The binder covered a patch of zebrafish thioredoxin domain-containing protein 17 where the N-terminal strand lay beside a helical stretch, offering backbone hydrogen bonds on one side and small nonpolar side chains on the other. All structures and binding outcomes here are predictions, with no experimental measurements behind them.

Target sequence: MSKYEEVAVHGYEEFCKAVSDRKGKEIFAYFSGDKDEHGKSWCPDCVKAEPVVRAELPHLPEGTVFIYCQVGDRPYWKDSNNDFKKTLKLTGVPTLLRYGTPQKLVEEECFKADLVRMMFTED

Starting binder, a 121-residue nanobody: QWQLVESGGGLVQAGGSLRLSCTASGFTSSIEMYGWYRQTAGNEREWVALIFDDGSPFYADSVKGRFTISRDNAKNTVYLQMNSLKPEDTAVYYCTAQVAEPGSTWVEYYWGQGTPVTVSS

Predicted starting complex, target first:
């Protein structure tokens, strides 16, 4: 048996609160375009990446935090001044990053299982 | 106490088929996701297939079109139908179950003991 903490958040303010509540913990964050009523993101790459990222989560170190962040709808994301682009310097969705470090995977990198596994297992 | 019991592994020739089963028991919360992973000596377990509680399946690229995952929620059982087997599919196959307790942010993964599959040329 292994475990990690998963926190689902919507938007930049909730993301910041989730991070601030978990100071001192190792945090990986996944940023995806919002899901519709059927659970499908407006972002095709996010739809493709999510099962790959979820398949690799068992490789997270014990007690790690995984934040699943829906960034907003497509118009919000297309605004070059949105909070995620301004403050976290995100360039695309999906993005998987190790919070507080320069380590990240962007767009198609997020559905390459070997890259995701290396992200979760490298120190 | 929880159990995940795999069965159906064995020796098969290339091009053949096997069907793996994994039965879950002793879990107090519903299982949100089953998965099949495989492992060769000296390597990390690698993802093969996932199936969520709504029946949505997902596959690793190396097995797409050859393997099919399914679940029977009434029997708490997940299956992996493996067709067109190749020597590269030789591994120990592990069943996993993801459980999230109501009211908790923790996600727990449980693993079976593994069932060996050998594909000879």
């Amino acid at each position: 048996m292994s475990k990690y903490e998963e926190v689902a958040v919507h938007g930049y303010e909730e993301f910041c609160k989730a991070v601030s509540d978990r100071k001192g913990k190792e945090i990986f964050a996944y940023f995806s375009g919002d899901k519709d009523e059927h659970g499908k993101s407006w972002c095709p790459d996010c739809v493709k990446a999510e099962p790959v990222v979820r398949a690799e989560l068992p490789h997270l170190p014990e007690g790690t935090v995984f934040i699943y962040c829906q960034v907003g709808d497509r118009p919000y994301w297309k605004d070059s001044n949105n909070d995620f682009k301004k403050t976290l310097k995100l360039t695309g969705v999906p993005t998987l990053l190790r919070y507080g470090t320069p380590q990240k995977l962007v767009e198609e990198e997020c559905f390459k299982a070997d890259l995701v596994r290396m992200m979760f297992t490298e120190d | 106490q929880w159990q995940l019991v795999e069965s159906g592994g064995g020796l098969v020739q290339a091009g053949g088929s096997l069907r793996l089963s994994c039965t879950a028991s002793g879990f107090t919360s519903s299982i949100e996701m089953y998965g099949w992973y495989r492992q060769t000596a000296g390597n990390e377990r690698e993802w093969v297939a996932l199936i969520f509680d709504d029946g949505s399946p997902f596959y690793a690229d190396s097995v797409k079109g050859r393997f099919t995952i399914s679940r029977d929620n009434a029997k708490n059982t997940v299956y992996l139908q493996m067709n067109s087997l190749k020597p590269e599919d030789t591994a120990v196959y592990y069943c996993t179950a993801q459980v999230a307790e109501p009211g908790s942010t923790w996600v727990e993964y449980y693993w079976g003991q593994g069932t060996p599959v050998t594909v000879s040329s």

Numbering ran sequentially along each chain, without an antibody scheme. In the binder's CDR3, T105, V107 and Y109 paired backbone to backbone with target E6, Y4 and S2. Binder W47, L50, F52, F58 and W111 covered the target's helical surface from P51 to P58. Each candidate was built on and compared with the template, the best design so far.

The first candidate carried F58Y+W106Q+E108Q, which according to the structural model decreased binding. Binder W106 had spanned target K3, Y4, E5 and G63, whereas glutamine reached only K3, and Q108 let go of target M1. Losing the broad indole ring was a plausible cause, though that replacement was not isolated.

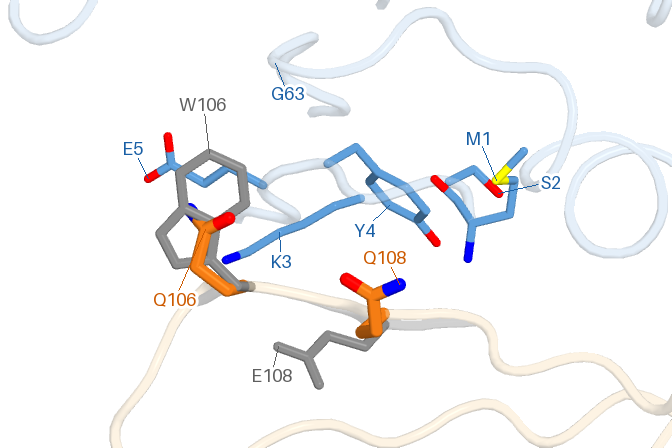
W106Q+E108Q near target M1, K3, Y4, E5 and G63, with old side chains gray, new ones orange and target residues blue. Here and below, any dashes link polar atoms that lie close in one sampled model; some don't hold up in repeat predictions, and the text doesn't count them.

In terms of predicted binding, E32S+T105N+E108D+Y109A made the candidate far inferior to the template. Binder E32 had lacked a steady partner, while the other three residues had lined the target strand. The candidate could not be placed reliably, leaving no new contacts to interpret.

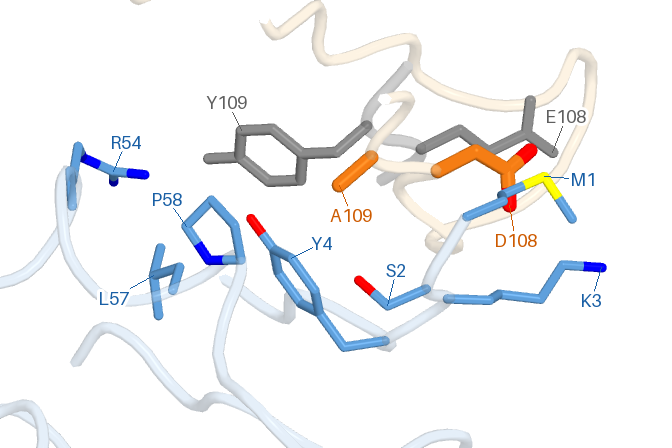
E108D+Y109A beside target M1, S2, K3, Y4 and P58.

As a variant of the template, Y109A alone was computed to be a much weaker binder. The tyrosine had rested against target Y4 and P58, and without it no dependable arrangement emerged. In this background, the ring seemed necessary to bridge strand and helix.

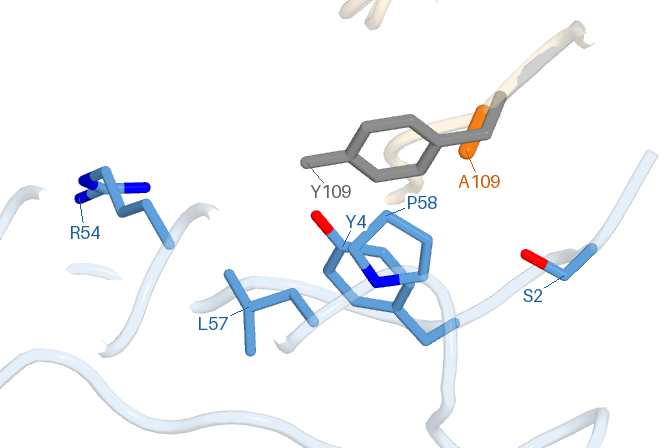
Y109A among target S2, Y4, R54, L57 and P58.

According to the model, L50T sharply decreased binding. This CDR2 leucine had covered the methyl group of target A55. The new complex was too uncertain to read, but a hydroxyl probably suited that nonpolar spot poorly.

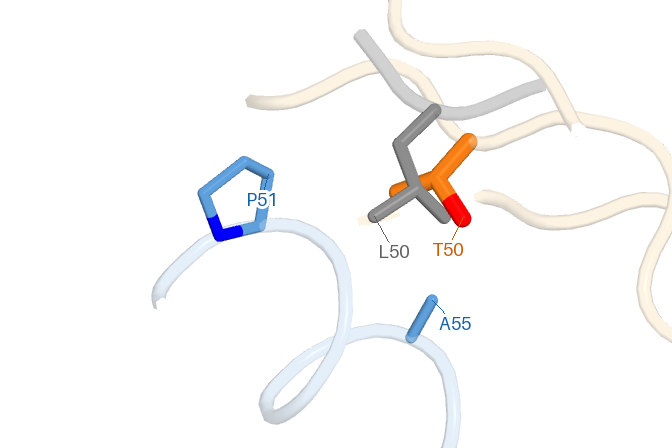
L50T facing target P51 and A55.

M33I+T105N+E108D+Y109A made the binder inferior to the template in predicted binding. Binder N105 preserved the threonine's contacts, but D108 only grazed the target's N-terminus, and I33 in CDR1 brushed target R54. Binder A109 kept target S2 and P58 but lost Y4, which instead formed a hydrogen bond with binder Q98. That apparently did not repay the lost packing.

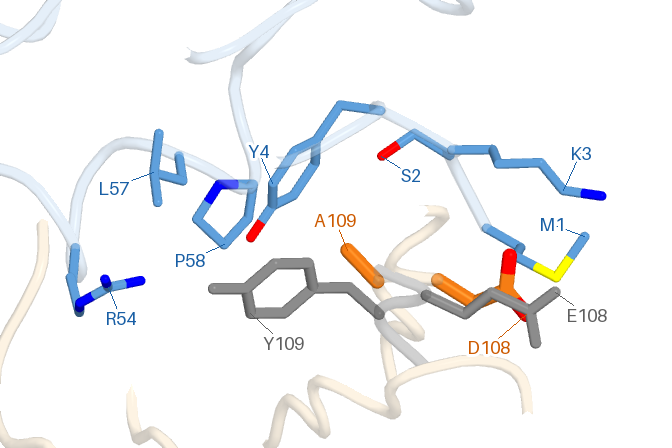
E108D+Y109A with target M1 through Y4, R54 and P58.

The variant A100S+S104T+T105N+E108Y was predicted to be a stronger binder and became the template. Within CDR3, positions 100 and 104 had no lasting target contact before or after, and N105 stayed against target E5 without the threonine's hydrogen bond to it. Binder Y108 met target M1 and K3 as glutamate had. A ring may have fitted those long side chains better, but the contacts did not explain the gain.

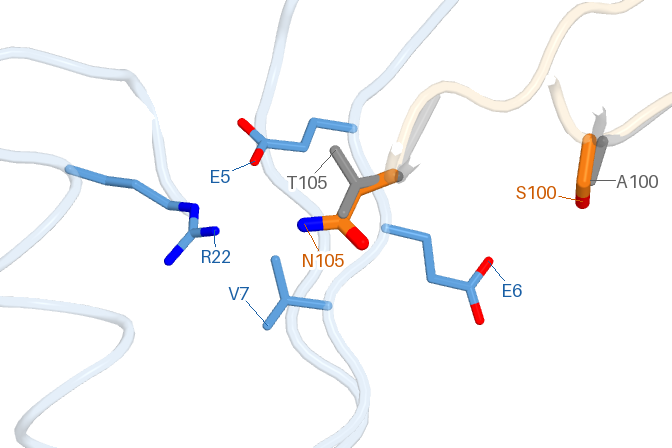
A100S+T105N with target E5, E6, V7 and R22.

In the model, F52Q+N105K+W106Y greatly decreased binding. Binder Q52 lost a faint contact with target R54, and Y106 no longer reached target Y4 or G63. Binder K105 formed a salt bridge with target E5 but approached the positive R22 and K25. Framework contacts from R45 to target H59 and from W111 to target P58 also vanished. Repulsion and reduced packing may both have contributed.

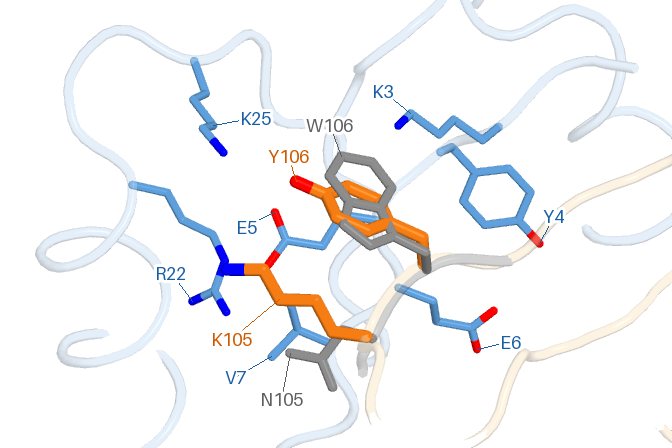
N105K+W106Y near target K3, Y4, E5, R22 and K25.

For predicted binding, F58Y put the candidate on par with the template, and it was not retained. Either CDR2 ring lay against target P51, so the added hydroxyl seemed to matter little.

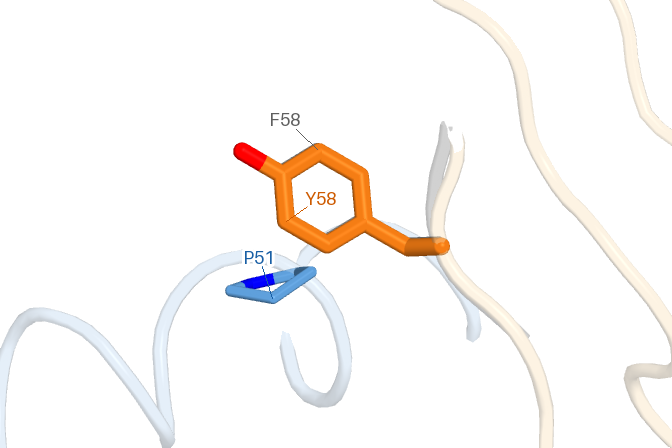
F58Y next to target P51.

As a variant, F52E+Q98W+N105Y was modelled as about equally effective, leaving the template unchanged. Binder E52 gave up a light touch on target R54. Binder W98 leaned on target Y4 and P58, where glutamine had only skimmed Y4, and Y105 extended its packing from target E5 to E6 and V7. The added contact brought no evident net benefit.

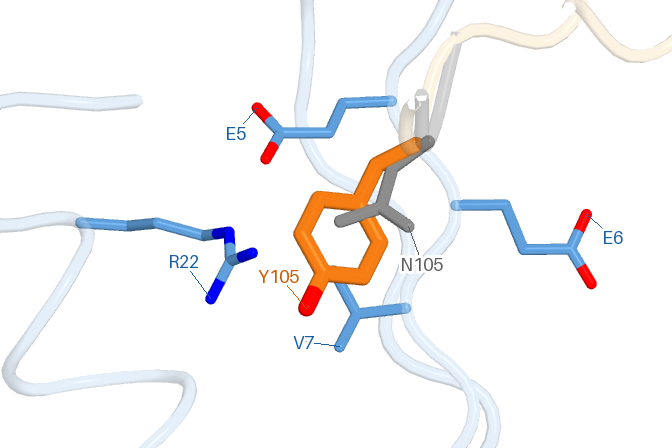
N105Y alongside target E5, E6, V7 and R22.

According to the model, F58Y+Q98L+Y108S+Y109H decreased binding severely. Binder S108 lost target K3, H109 lost target Y4, and L98 made only glancing contacts. Since F58Y alone had been neutral, the CDR3 replacements were the likelier cause.

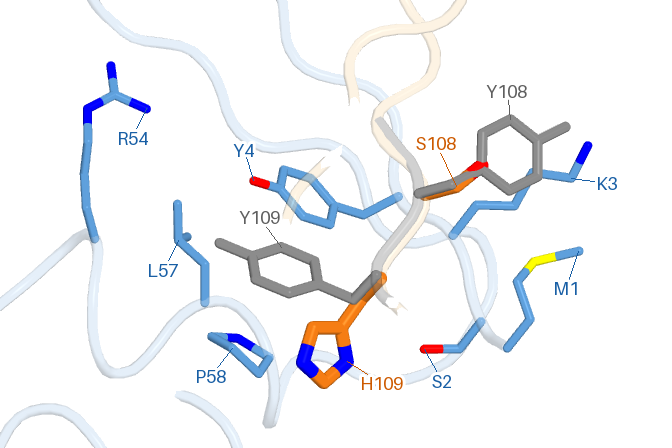
Y108S+Y109H near target M1, K3, Y4 and P58.

In expected binding, M33I+S56N+Y109A made the candidate slightly superior, and it became the template. Binder position 56 remained without a steady contact, while I33 lightly met target R54. Binder A109 again lost target Y4, but Q98 now formed hydrogen bonds to that tyrosine and the backbone of target R54. Glutamine may thus have taken over the bridge between strand and helix. Both A109 candidates that had been placed reliably carried I33, suggesting a supporting role that was never tested alone.

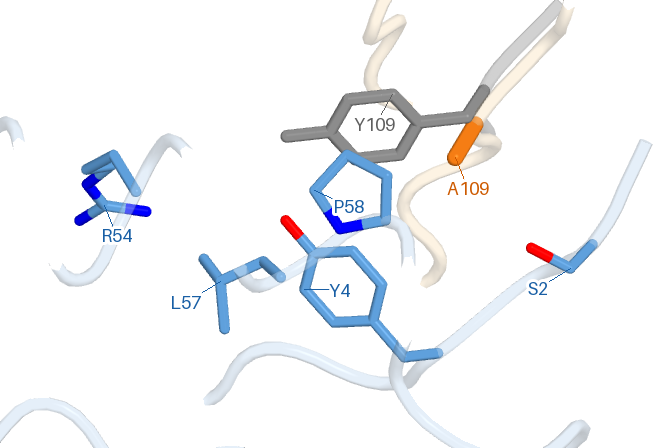
Y109A with target S2, Y4, R54, L57 and P58.

The L50V variant was computed to be a stronger binder and was carried forward. Valine still covered target A55, while framework W47 gained contact with target E56 and A113, including a hydrogen bond to E56. A shorter side chain perhaps let the framework settle closer. Threonine, similar in shape, had fared badly on an earlier template, suggesting that nonpolar character mattered too.

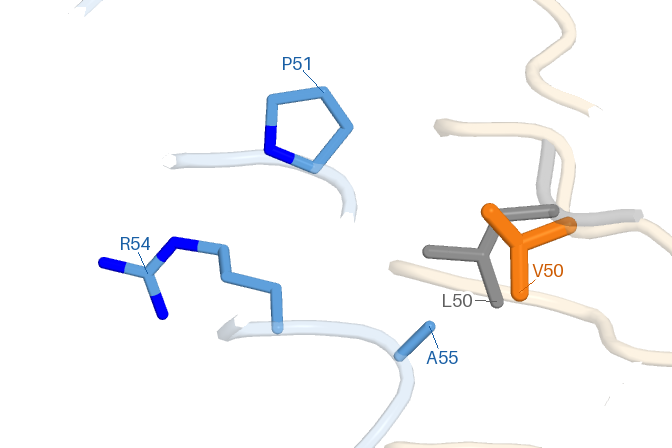
L50V facing target P51, R54 and A55.

In the structural model, Q98D greatly decreased binding. Aspartate lost the hydrogen bonds to target Y4 and R54 and scarcely reached Y4 or P58, while binder W47 lost target E56. The shorter, charged side chain, unable to donate a hydrogen bond to a backbone carbonyl, presumably could not sustain the bridge.

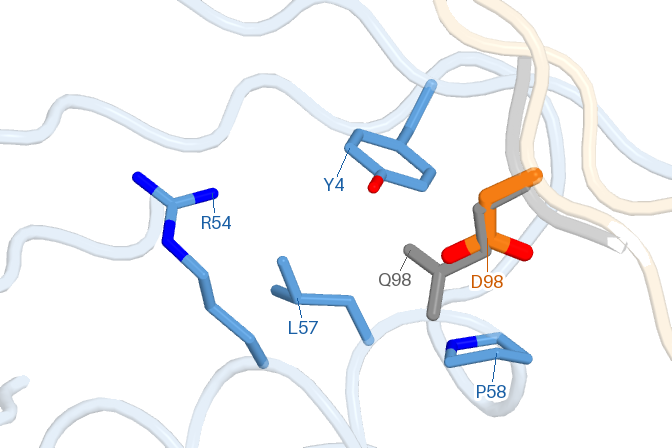
Q98D among target Y4, R54, L57 and P58.

F58Y+Q98L+Y108S+A109H made the binder far inferior to the template in predicted binding. Binder H109 kept alanine's contacts and Y58 stayed on target P51. However, L98 lacked glutamine's hydrogen bonds, and S108 gave up firm contact with target M1 and K3, making those two replacements the probable liabilities.

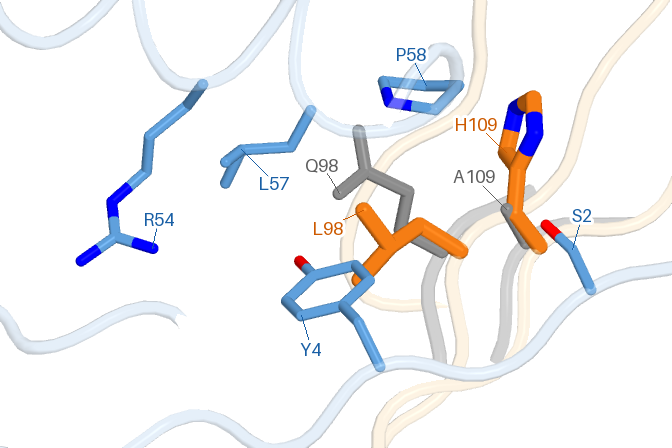
Q98L+A109H near target S2, Y4, R54 and P58.

As a variant of the template, N105H was predicted to be about equally effective and was not kept. Histidine preserved the contact with target E5 and the backbone pairing with E6. Its extra hydrogen bond to the backbone of E6 brought no apparent advantage.

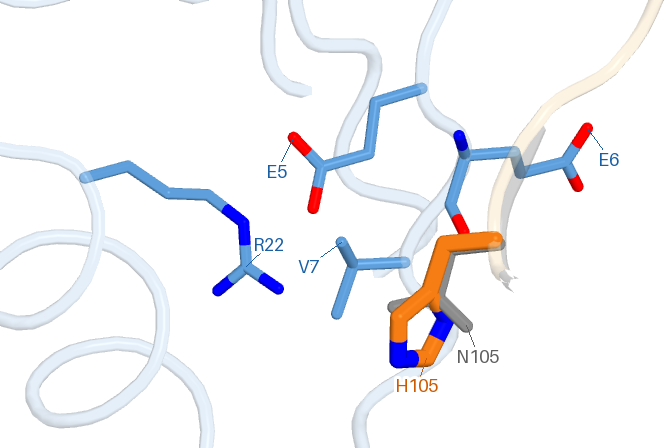
N105H beside target E5, E6, V7 and R22.

The best design overall carried M33I+L50V+S56N+A100S+S104T+T105N+E108Y+Y109A. It was predicted to bind far better than the starting nanobody, with a confidently modelled interface.

Final sequence: QWQLVESGGGLVQAGGSLRLSCTASGFTSSIEIYGWYRQTAGNEREWVAVIFDDGNPFYADSVKGRFTISRDNAKNTVYLQMNSLKPEDTAVYYCTAQVSEPGTNWVYAYWGQGTPVTVSS

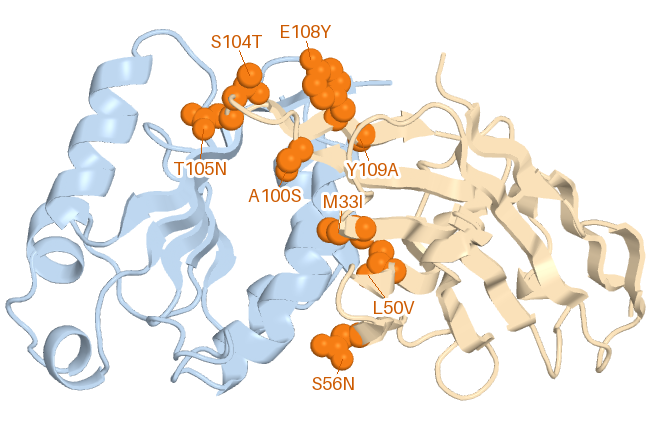
The whole final complex, with the target pale blue, the binder pale orange and side chains differing from the start as orange spheres.

Against this target, the predictions favored a CDR3 whose backbone at 105, 107 and 109 paired with the N-terminal strand, with large aromatics at 106 and 108 covering target M1 and K3 through E5. Binder position 105 tolerated several neutral side chains. They also favored a link between target Y4 and the helix, apparently supplied either by binder Y109 or by Q98 accompanied by A109 and I33. On the helical surface, the preferred binder had a small nonpolar V50 against target A55, an aromatic at 58 against target P51, and framework support from Y37, R45, W47 and W111.

The predictions argued against threonine at binder position 50, aspartate at 98, and removing the ring at 109 with nothing to take over its role. Less certainly, because they appeared only in combinations, they disfavored leucine at 98, lysine at 105, smaller residues at 106 and small polar residues at 108.